Molybdenum cofactor guanylyltransferase, here from Pseudomonadota, is the enzyme that attaches a guanine nucleotide to the molybdenum cofactor.

Target sequence: MTKQLQLTALILAGGRGMRMGGVDKGLVALQHQRLVEHVLTRVRPQVDQIIISANRSLTQYQDYGYPVLQDQLEGFQGPLSGINEGLKHCTTDWLLVAPCDSPALPTDLASRLGQAIEQQQSRAAIAHDGRYLQPAFSLLHRELQPSLQAYLNAGGRKLGQWLHQQNPSIVDFSDQPDSFINLNSPEQLAQFQLQLKSPSE

Starting nanobody (VHH) binder: QLQLVESGGGLVQAGGSMRLSCAASGSVEHSVYGWHRQAPGKQRELVAAIWAGILYYDDSVKGRFTISRDNTKNTVYLQMNSLKVEDTAVYYCARHRLAGSGRNYWGQGTQVTVSS

Folding the sequences together gives this model.
């Protein structure tokens, strides 16, 4: 059996929440629990440490008992800045990236990404849900931090573009595509509820 | 093909309790499962659903019904307490697909009758 990797999870909660009317998406409730609480429950058993990347609602995120990192780039809005800070500060060699608004994320996310890393000797792995790559569900070696810093310094802002440059392992999760649904707008939340009530097919 | 078999229905007095089971021929861990019911002359309605650790309940059953699952037995449950005559219906288990173009799968249903 391959040795399990030592992992820090970085939960991305740094967005402005513009699609949710300016609210912090991680703090939006779904069935009496906040989205980030669902994510934390599913991630905690998979990793050795957790860090939350957030630029607002800091006290509320700190109350979960994990370190909260703010990004250091003024005017930059996106996941790469939070990931860069996570890579700088993690004490493990590997950083598992996950969004705060995917409340059904796979319980085998870390193990399946880690297995691909070991089998292919890669420094990055990205989940694929059977239809799309899922860059916000990725496993990154800390040695990638200088590459990310250079990409950001050159004006790069696209997570998927940077990840592709790292020759990542692509890991098939098409057996559980619903695990990658995120709730990033009021329309998506409403559509989720409607699909649960549909009796046809 | 995924197959779903409901059991546990029957006759019960108002105020009583009953547990329905839905045995699946495959894993229940990664999919959305729901219990629906259809009363005579009415359309089928969603009663409860489970998605990962996320639970949904229709307002008419909140506080009385509990959906759960056992991943080792590939079984989804509906615990029904404080039953009312209006809970009388055929109860169906369903596997739903939220992402992409997957199909829903339905069981054959189990009758629950609540007498006053």
């Amino acid at each position: 059996m391959t040795k399990q990797l030592q992992l820090t999870a970085l939960i991305l909660a740094g967005g402005r929440g513009m699609r949710m009317g300016g609210v912090d998406k991680g703090l939006v409730a779904l069935q009496h629990q906040r989205l980030v609480e669902h994510v934390l429950t599913r991630v905690r058993p998979q990793v050795d440490q957790i860090i939350i990347s957030a630029n607002r609602s800091l006290t509320q995120y700190q109350d979960y008992g994990y370190p909260v990192l703010q990004d250091q780039l003024e005017g930059f809005q996106g996941p790469l800045s939070g990931i860069n800070e996570g890579l700088k500060h993690c004490t493990t060699d590997w950083l598992l990236v996950a969004p705060c608004d995917s409340p059904a994320l796979p319980t085998d996310l870390a193990s399946r990404l880690g297995q691909a890393i070991e089998q292919q000797q890669s420094r990055a792995a990205i989940a694929h849900d059977g239809r799309y790559l899922q860059p916000a569900f990725s496993l990154l070696h800390r040695e990638l931090q200088p590459s990310l810093q250079a990409y950001l310094n050159a004006g790069g802002r696209k997570l998927g573009q940077w990840l592709h440059q790292q020759n990542p392992s692509i890991v098939d999760f098409s057996d559980q595509p619903d695990s990658f649904i995120n709730l990033n707008s009021p329309e998506q939340l409403a559509q989720f509820q409607l699909q649960l009530k549909s009796p046809s097919e | 093909q995924l197959q779903l078999v409901e059991s546990g229905g029957g006759l019960v007095q108002a105020g009583g309790s009953m547990r329905l089971s839905c045995a699946a021929s495959g894993s229940v861990e990664h999919s959305v499962y729901g219990w629906h019911r259809q009363a005579p002359g009415k359309q089928r309605e969603l009663v409860a659903a489970i998605w990962a650790g996320i639970l949904y309940y229709d307002d008419s059953v909140k506080g009385r019904f509990t959906i759960s699952r056992d991943n080792t037995k590939n079984t989804v449950y509906l615990q029904m307490n404080s039953l009312k005559v209006e809970d009388t219906a055929v109860y169906y288990c369903a596997r739903h697909r939220l992402a992409g173009s997957g199909r829903n799968y339905w069981g054959q249903g189990t009758q629950v009758t609540v007498s006053s």

Numbering is sequential along each chain, with no antibody scheme applied. The site on the target brings together L30, Q31, H38 and R42, a loop around P103, the stretch from Q176 to L183, and a helix bearing F192, Q195 and L196 that leads into the C-terminal tail, S198 to E201. All structures described here, and all gains, losses and neutral results, are computed rather than measured.

## Candidate 1: positions 55 and 98

The binder changes from L to N at position 55 in CDR2 and from L to Y at position 98 in CDR3. L55 only grazes target Q31, whereas L98 rests against target D178, I181, F192 and Q195 and forms a backbone hydrogen bond to D178.

Against the target, this variant is predicted to perform worse than the baseline, which is the starting design. No reliable binding pose emerges. Disturbing the well-packed leucine seems the likelier cause, but this candidate cannot separate the two substitutions.

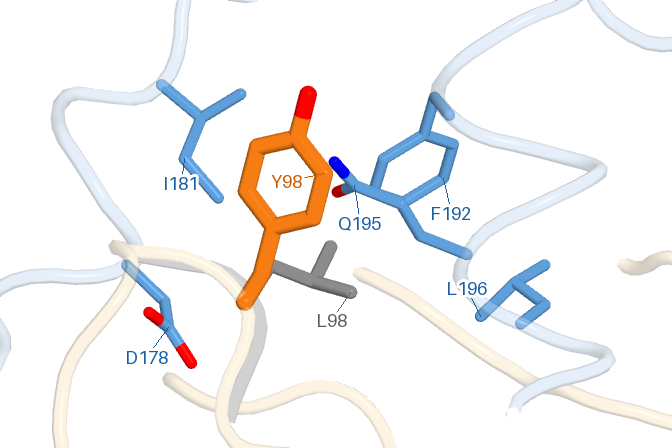
L to Y at position 98, with the old side chain in gray, the new one in orange, and target D178, I181, F192, Q195 and L196 in blue. Each close-up shows one of several predicted models, with close polar atoms joined by dashes; some don't hold up in repeat predictions, and the text doesn't count them.

## Candidate 2: positions 98 and 100

The substitutions are L to R at position 98 and G to E at position 100, both in CDR3. L98 lies against target I181 and F192, while G100 just reaches target R131.

Predicted affinity after these substitutions is reduced, and the binder cannot be placed with confidence. Burying a charged arginine against hydrophobic residues would probably be costly, although losing the flexible glycine may also matter.

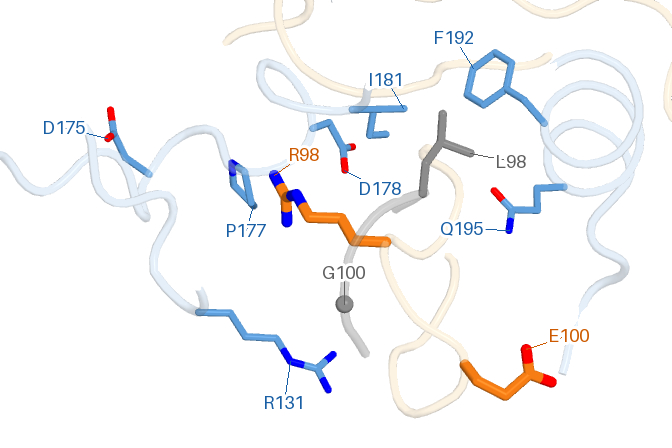
L to R at position 98 and G to E at position 100, with target R131, D178, I181 and F192.

## Candidate 3: position 98

Here L to Y at position 98 is made alone, replacing the side chain that meets target D178, I181, F192 and Q195.

The substitution underperforms the baseline in the prediction, and the pose is uncertain. Tyrosine is therefore enough to cause a loss, perhaps because its longer, rigid ring and polar hydroxyl fit poorly where leucine sits.

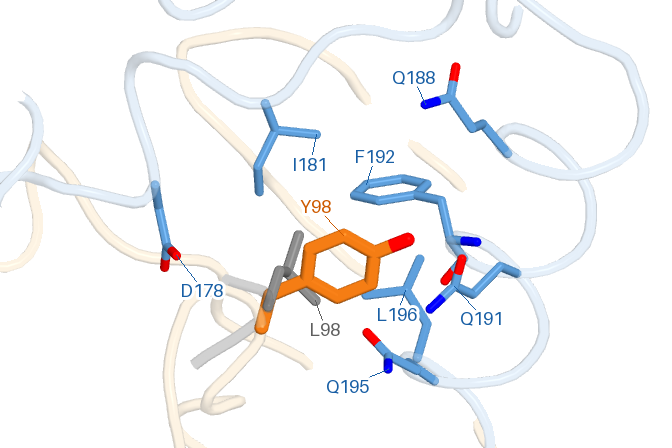
L to Y at position 98, with target D178, I181, Q188, Q191 and F192.

## Candidate 4: position 104

Near the end of CDR3, the binder changes from N to E at position 104. N104 lies against target E201, the last residue of the tail.

This variant shows no appreciable change in computed affinity and is not retained. E104 contacts target P199 and S200 and hydrogen-bonds to the S200 backbone, while binder H36 gains contact with target P199. One set of tail contacts appears to replace another of similar value.

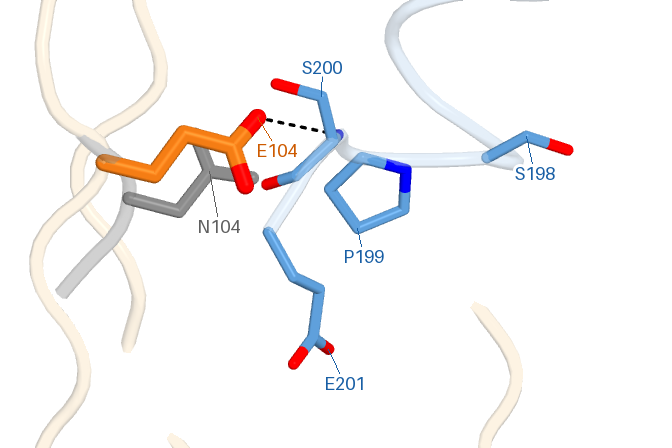
N to E at position 104, with target S198, P199, S200 and E201.

## Candidate 5: positions 53, 56 and 103

CDR2 changes from G to E at position 53 and Y to I at position 56, and CDR3 from R to K at position 103. The old contacts are all marginal: G53 with target H38 and R42, Y56 with target Q31 and K197, and R103 with target E201.

This variant is predicted to be a stronger binder than the baseline, and all three substitutions are carried forward. I56 now packs against target F192, and binder H36 and H96 meet target P199. E53 only skims target R42, as K103 does target E201. A compact aliphatic side chain against the phenylalanine is a plausible source of the gain, though it is not tested alone.

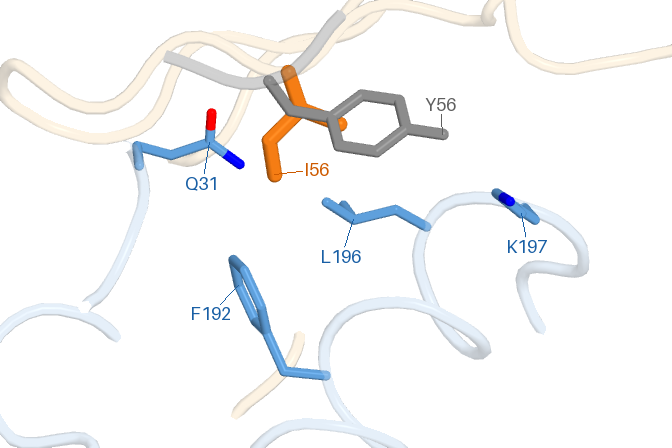
Y to I at position 56, with target Q31, F192, L196 and K197.

## Candidate 6: position 104

The substitution is N to K at position 104. In the current baseline, N104 hydrogen-bonds to the backbone of target S200.

Against the target, the lysine form is modelled to perform better, and it becomes the baseline. K104 hydrogen-bonds to the backbones of target Q195 and S198. Binder E53 gains a salt bridge with target R42, binder I54 meets target H38, and binder H36 bonds to the backbone of target L196. Meanwhile, binder H36 and H96 leave target P199, and binder R97 loses its salt bridge with target D178. Lysine may reach carbonyls at the helix end, but the gain could also reflect the wider resettling of this particular interface.

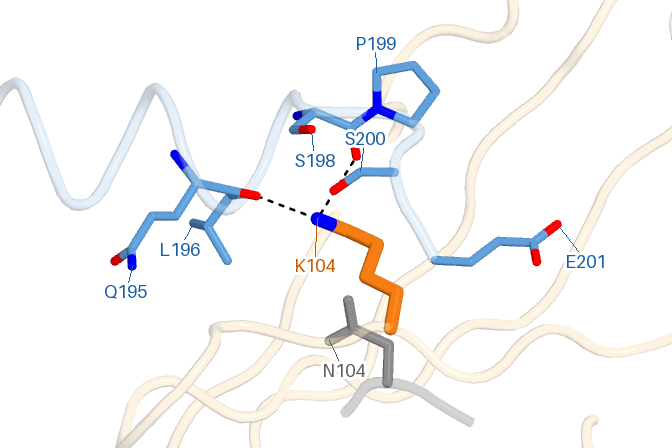
N to K at position 104, with target Q195, L196, S198 and S200.

## Candidate 7: positions 96 and 97

CDR3 changes from H to I at position 96 and R to S at position 97. H96 rests on target Q195, and R97 on target P177.

Predicted affinity after this pair is improved, and both substitutions join the baseline. I96 packs against target L196, S97 lightly contacts target D178, and binder W106 gains contact with target E201. Pairing isoleucine with leucine may help, as may removing a long arginine that no longer forms a salt bridge.

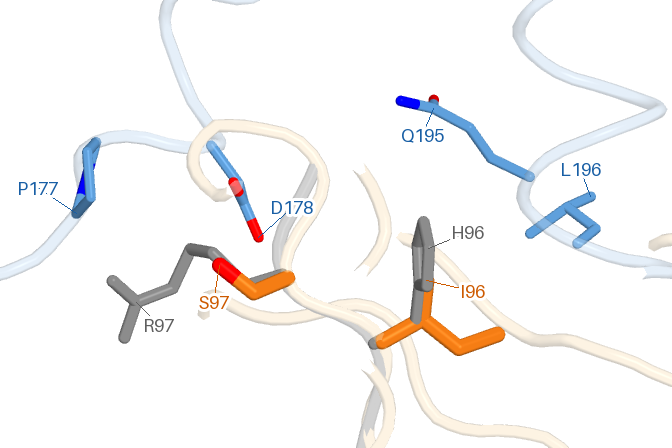
H to I at position 96 and R to S at position 97, with target P177, D178, Q195 and L196.

## Candidate 8: positions 53 and 99

The substitutions are E to W at position 53 and A to V at position 99. E53 forms the salt bridge with target R42, while A99 touches target P177 and makes a backbone hydrogen bond to target D178.

The pair is predicted to underperform the baseline and is set aside. W53 lies against target T41, R42 and T107, and V99 adds target I181 to the alanine's contacts. The extra packing may fail to repay the lost charge pair, or the larger side chains may crowd the interface.

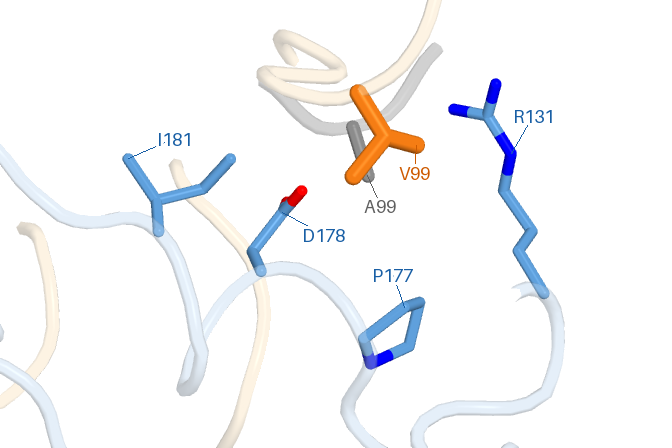
A to V at position 99, with target R131, P177, D178 and I181.

## Candidate 9: positions 98, 102 and 104

CDR3 changes from L to D at position 98, G to K at position 102 and K to R at position 104. L98 sits against target D178, I181 and F192, G102 grazes target Q195, and K104 bonds to the backbones of target Q195 and S198.

This variant shows a loss in computed affinity. D98 only brushes target P177 and D178, K102 scarcely reaches target E201, and binder I56 loses target F192. R104 keeps the lysine's hydrogen bonds and adds one to target S200, while binder V32, W51 and S97 gain bonds to target D178. These polar gains apparently cannot offset the lost hydrophobic packing and the placement of one aspartate near another.

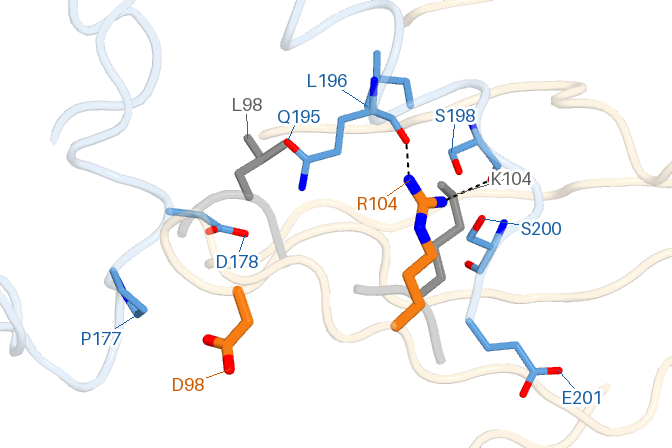
K to R at position 104 and L to D at position 98, with target D178, Q195, S198 and S200.

## Candidate 10: positions 53 and 104

The substitutions are E to G at position 53 and K to D at position 104. E53 pairs with target R42, and K104 bonds to target Q195 and S198.

In predicted binding, this variant is much the same as the baseline, which stays in place. G53 hardly contacts target R42, while D104 rests on target P199 and S200 and hydrogen-bonds to the latter. Binder H30 gains a bond to target Q176, and binder H36 and I96 meet target P199. These contacts may compensate, suggesting that neither the salt bridge nor the lysine is essential.

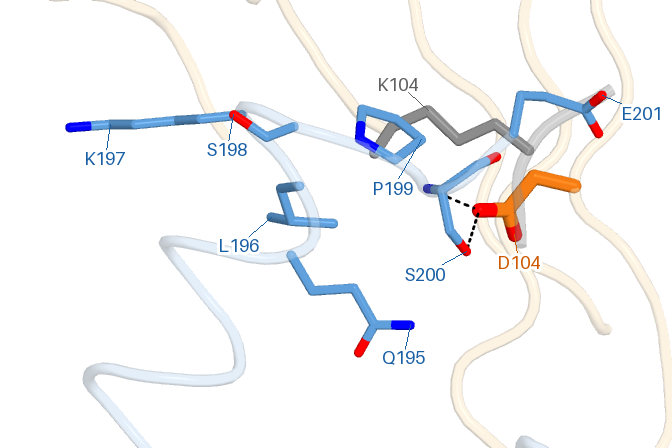
K to D at position 104, with target Q195, S198, P199 and S200.

## Candidate 11: positions 97 and 104

The binder changes from S to Y at position 97 and K to Q at position 104. S97 just reaches target D178, and K104 bonds to the target backbone at Q195 and S198.

Against the target, this form is expected to perform worse than the baseline. Y97 makes a backbone hydrogen bond to target Q195, and Q104 bonds to the backbone of target S200. Binder R95 gains a salt bridge with target D178, while binder W106 loses target E201. These contacts do not clearly explain the loss.

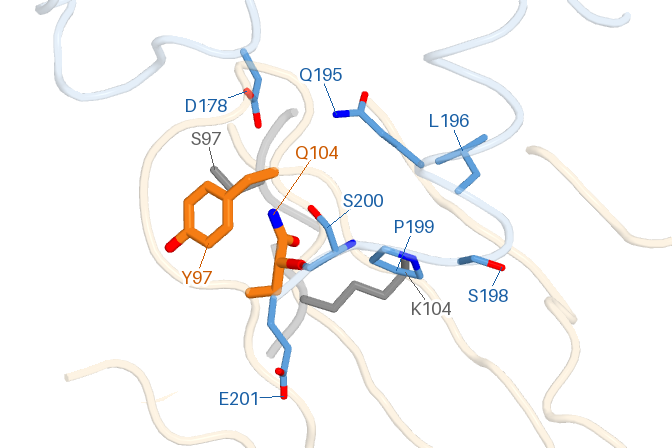
K to Q at position 104 and S to Y at position 97, with target D178, Q195, S200 and E201.

## Candidate 12: positions 103 and 104

Two starting residues return, through K to R at position 103 and K to N at position 104. K103 grazes target E201, while K104 bonds to target Q195 and S198.

Predicted affinity is essentially unchanged, and the baseline keeps both lysines. R103 has no stable target contact, and N104 hydrogen-bonds to target S200. Binder H36 and I96 meet target P199, binder L98 gains a backbone bond to target Q195, and binder A99 loses its packing with target P177. The earlier advantage of K104 thus seems to depend on the surrounding sequence.

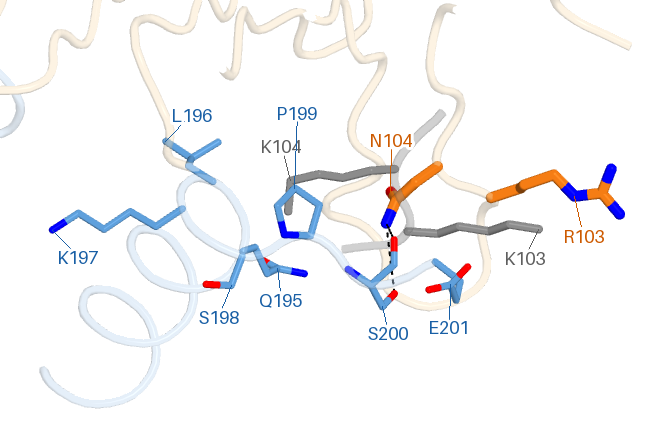
K to N at position 104 and K to R at position 103, with target Q195, S198, P199, S200 and E201.

## Candidate 13: positions 54, 55 and 98

The substitutions are I to R at position 54, L to V at position 55 and L to Y at position 98. I54 nestles among target L30, Q31, H38 and P103, L55 skims target Q31, and L98 contacts target D178, I181 and F192.

This set is predicted to underperform the baseline by a wide margin, with no dependable pose. The loss exceeds that seen with tyrosine alone, possibly because arginine disturbs a second packed patch.

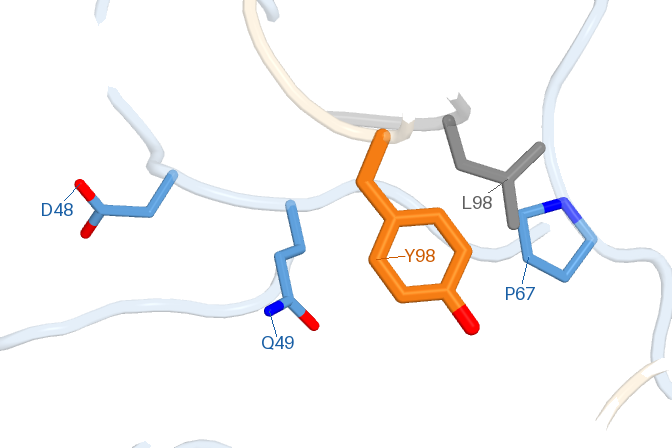
L to Y at position 98, with the old binder laid onto the new pose and target D48, Q49 and P67 drawn.

## Candidate 14: positions 49 and 98

Here A to V at position 49 in CDR2 accompanies L to Y at position 98. A49 lightly touches target L196, and L98 both packs against target I181 and F192 and bonds to target D178.

The variant shows a loss in modelled affinity. V49 packs against target L196, and Y98 against target I181, F192 and Q195, but without the backbone bond to D178. Binder A99 and K104 gain bonds to target R131 and L196 respectively, while binder I56 loses target F192 and L196. The added bulk seems to be accommodated at the expense of existing contacts.

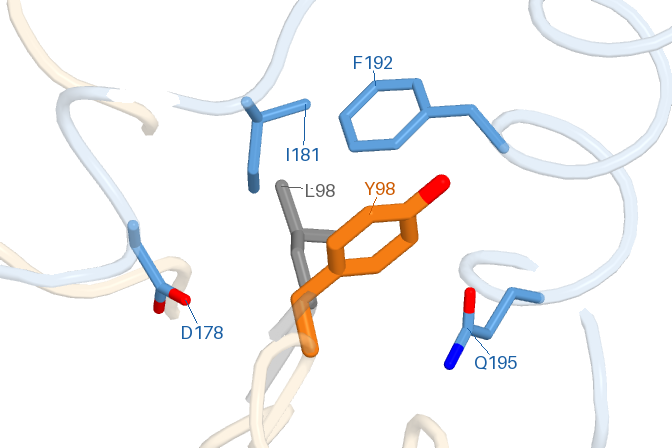
L to Y at position 98, with target D178, I181, F192 and Q195.

## Candidate 15: positions 29, 32 and 98

CDR1 changes from E to N at position 29 and V to H at position 32, and CDR3 from L to H at position 98. E29 grazes target T107, V32 brushes target D178 and L196, and L98 sits against target D178, I181 and F192.

This variant is predicted to be a far weaker binder than the baseline, and its pose is unresolved. A polar histidine probably replaces leucine poorly, and a second at position 32 may crowd the same region, although the separate effects are unknown.

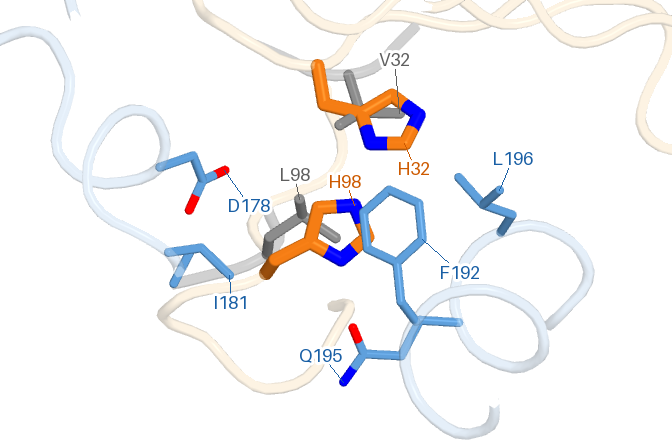
L to H at position 98 and V to H at position 32, with target D178, I181, F192 and L196.

## The resulting design

Candidate 7 is the best design overall and is predicted to bind far better than the starting nanobody. Its new residues are E53, I56, I96, S97, K103 and K104.

Final sequence: QLQLVESGGGLVQAGGSMRLSCAASGSVEHSVYGWHRQAPGKQRELVAAIWAEILIYDDSVKGRFTISRDNTKNTVYLQMNSLKVEDTAVYYCARISLAGSGKKYWGQGTQVTVSS

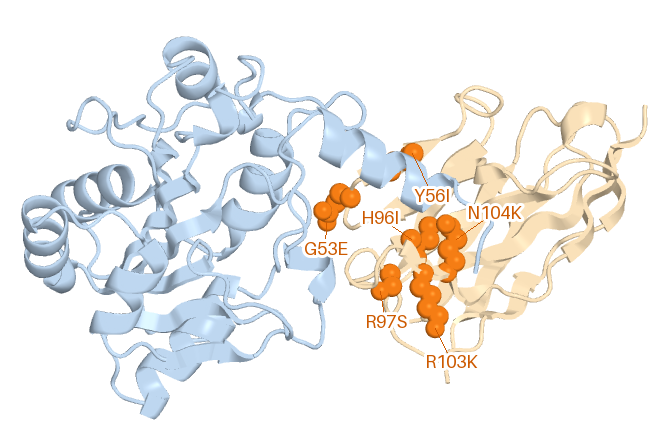
The whole final complex, with the target in pale blue, the binder in pale orange and the side chains that differ from the start as orange spheres.

The predictions favor a closely fitted hydrophobic center. Binder L98 and W51 cover target I181 and F192, while the backbones of binder L98 and A99 hold target D178. Binder I54 fills the patch by target L30 and P103, and binder L46, I56 and I96 gather around target L196. Aliphatic side chains appear suitable at positions 54, 56 and 96, although each changes only alongside other substitutions, and W51 and L46 are never varied.

The polar edges are more permissive. Binder E53 pairs with target R42 and binder K104 bonds to the target backbone, but combinations with glycine at 53, or with aspartate or asparagine at 104, can perform comparably.

The predictions most consistently disfavor replacing binder L98, since every candidate with tyrosine, arginine, aspartate or histidine there fares worse. More tentatively, they argue against a charge at position 54 and against bulky replacements at 53, 97 or 99, even where these add contacts.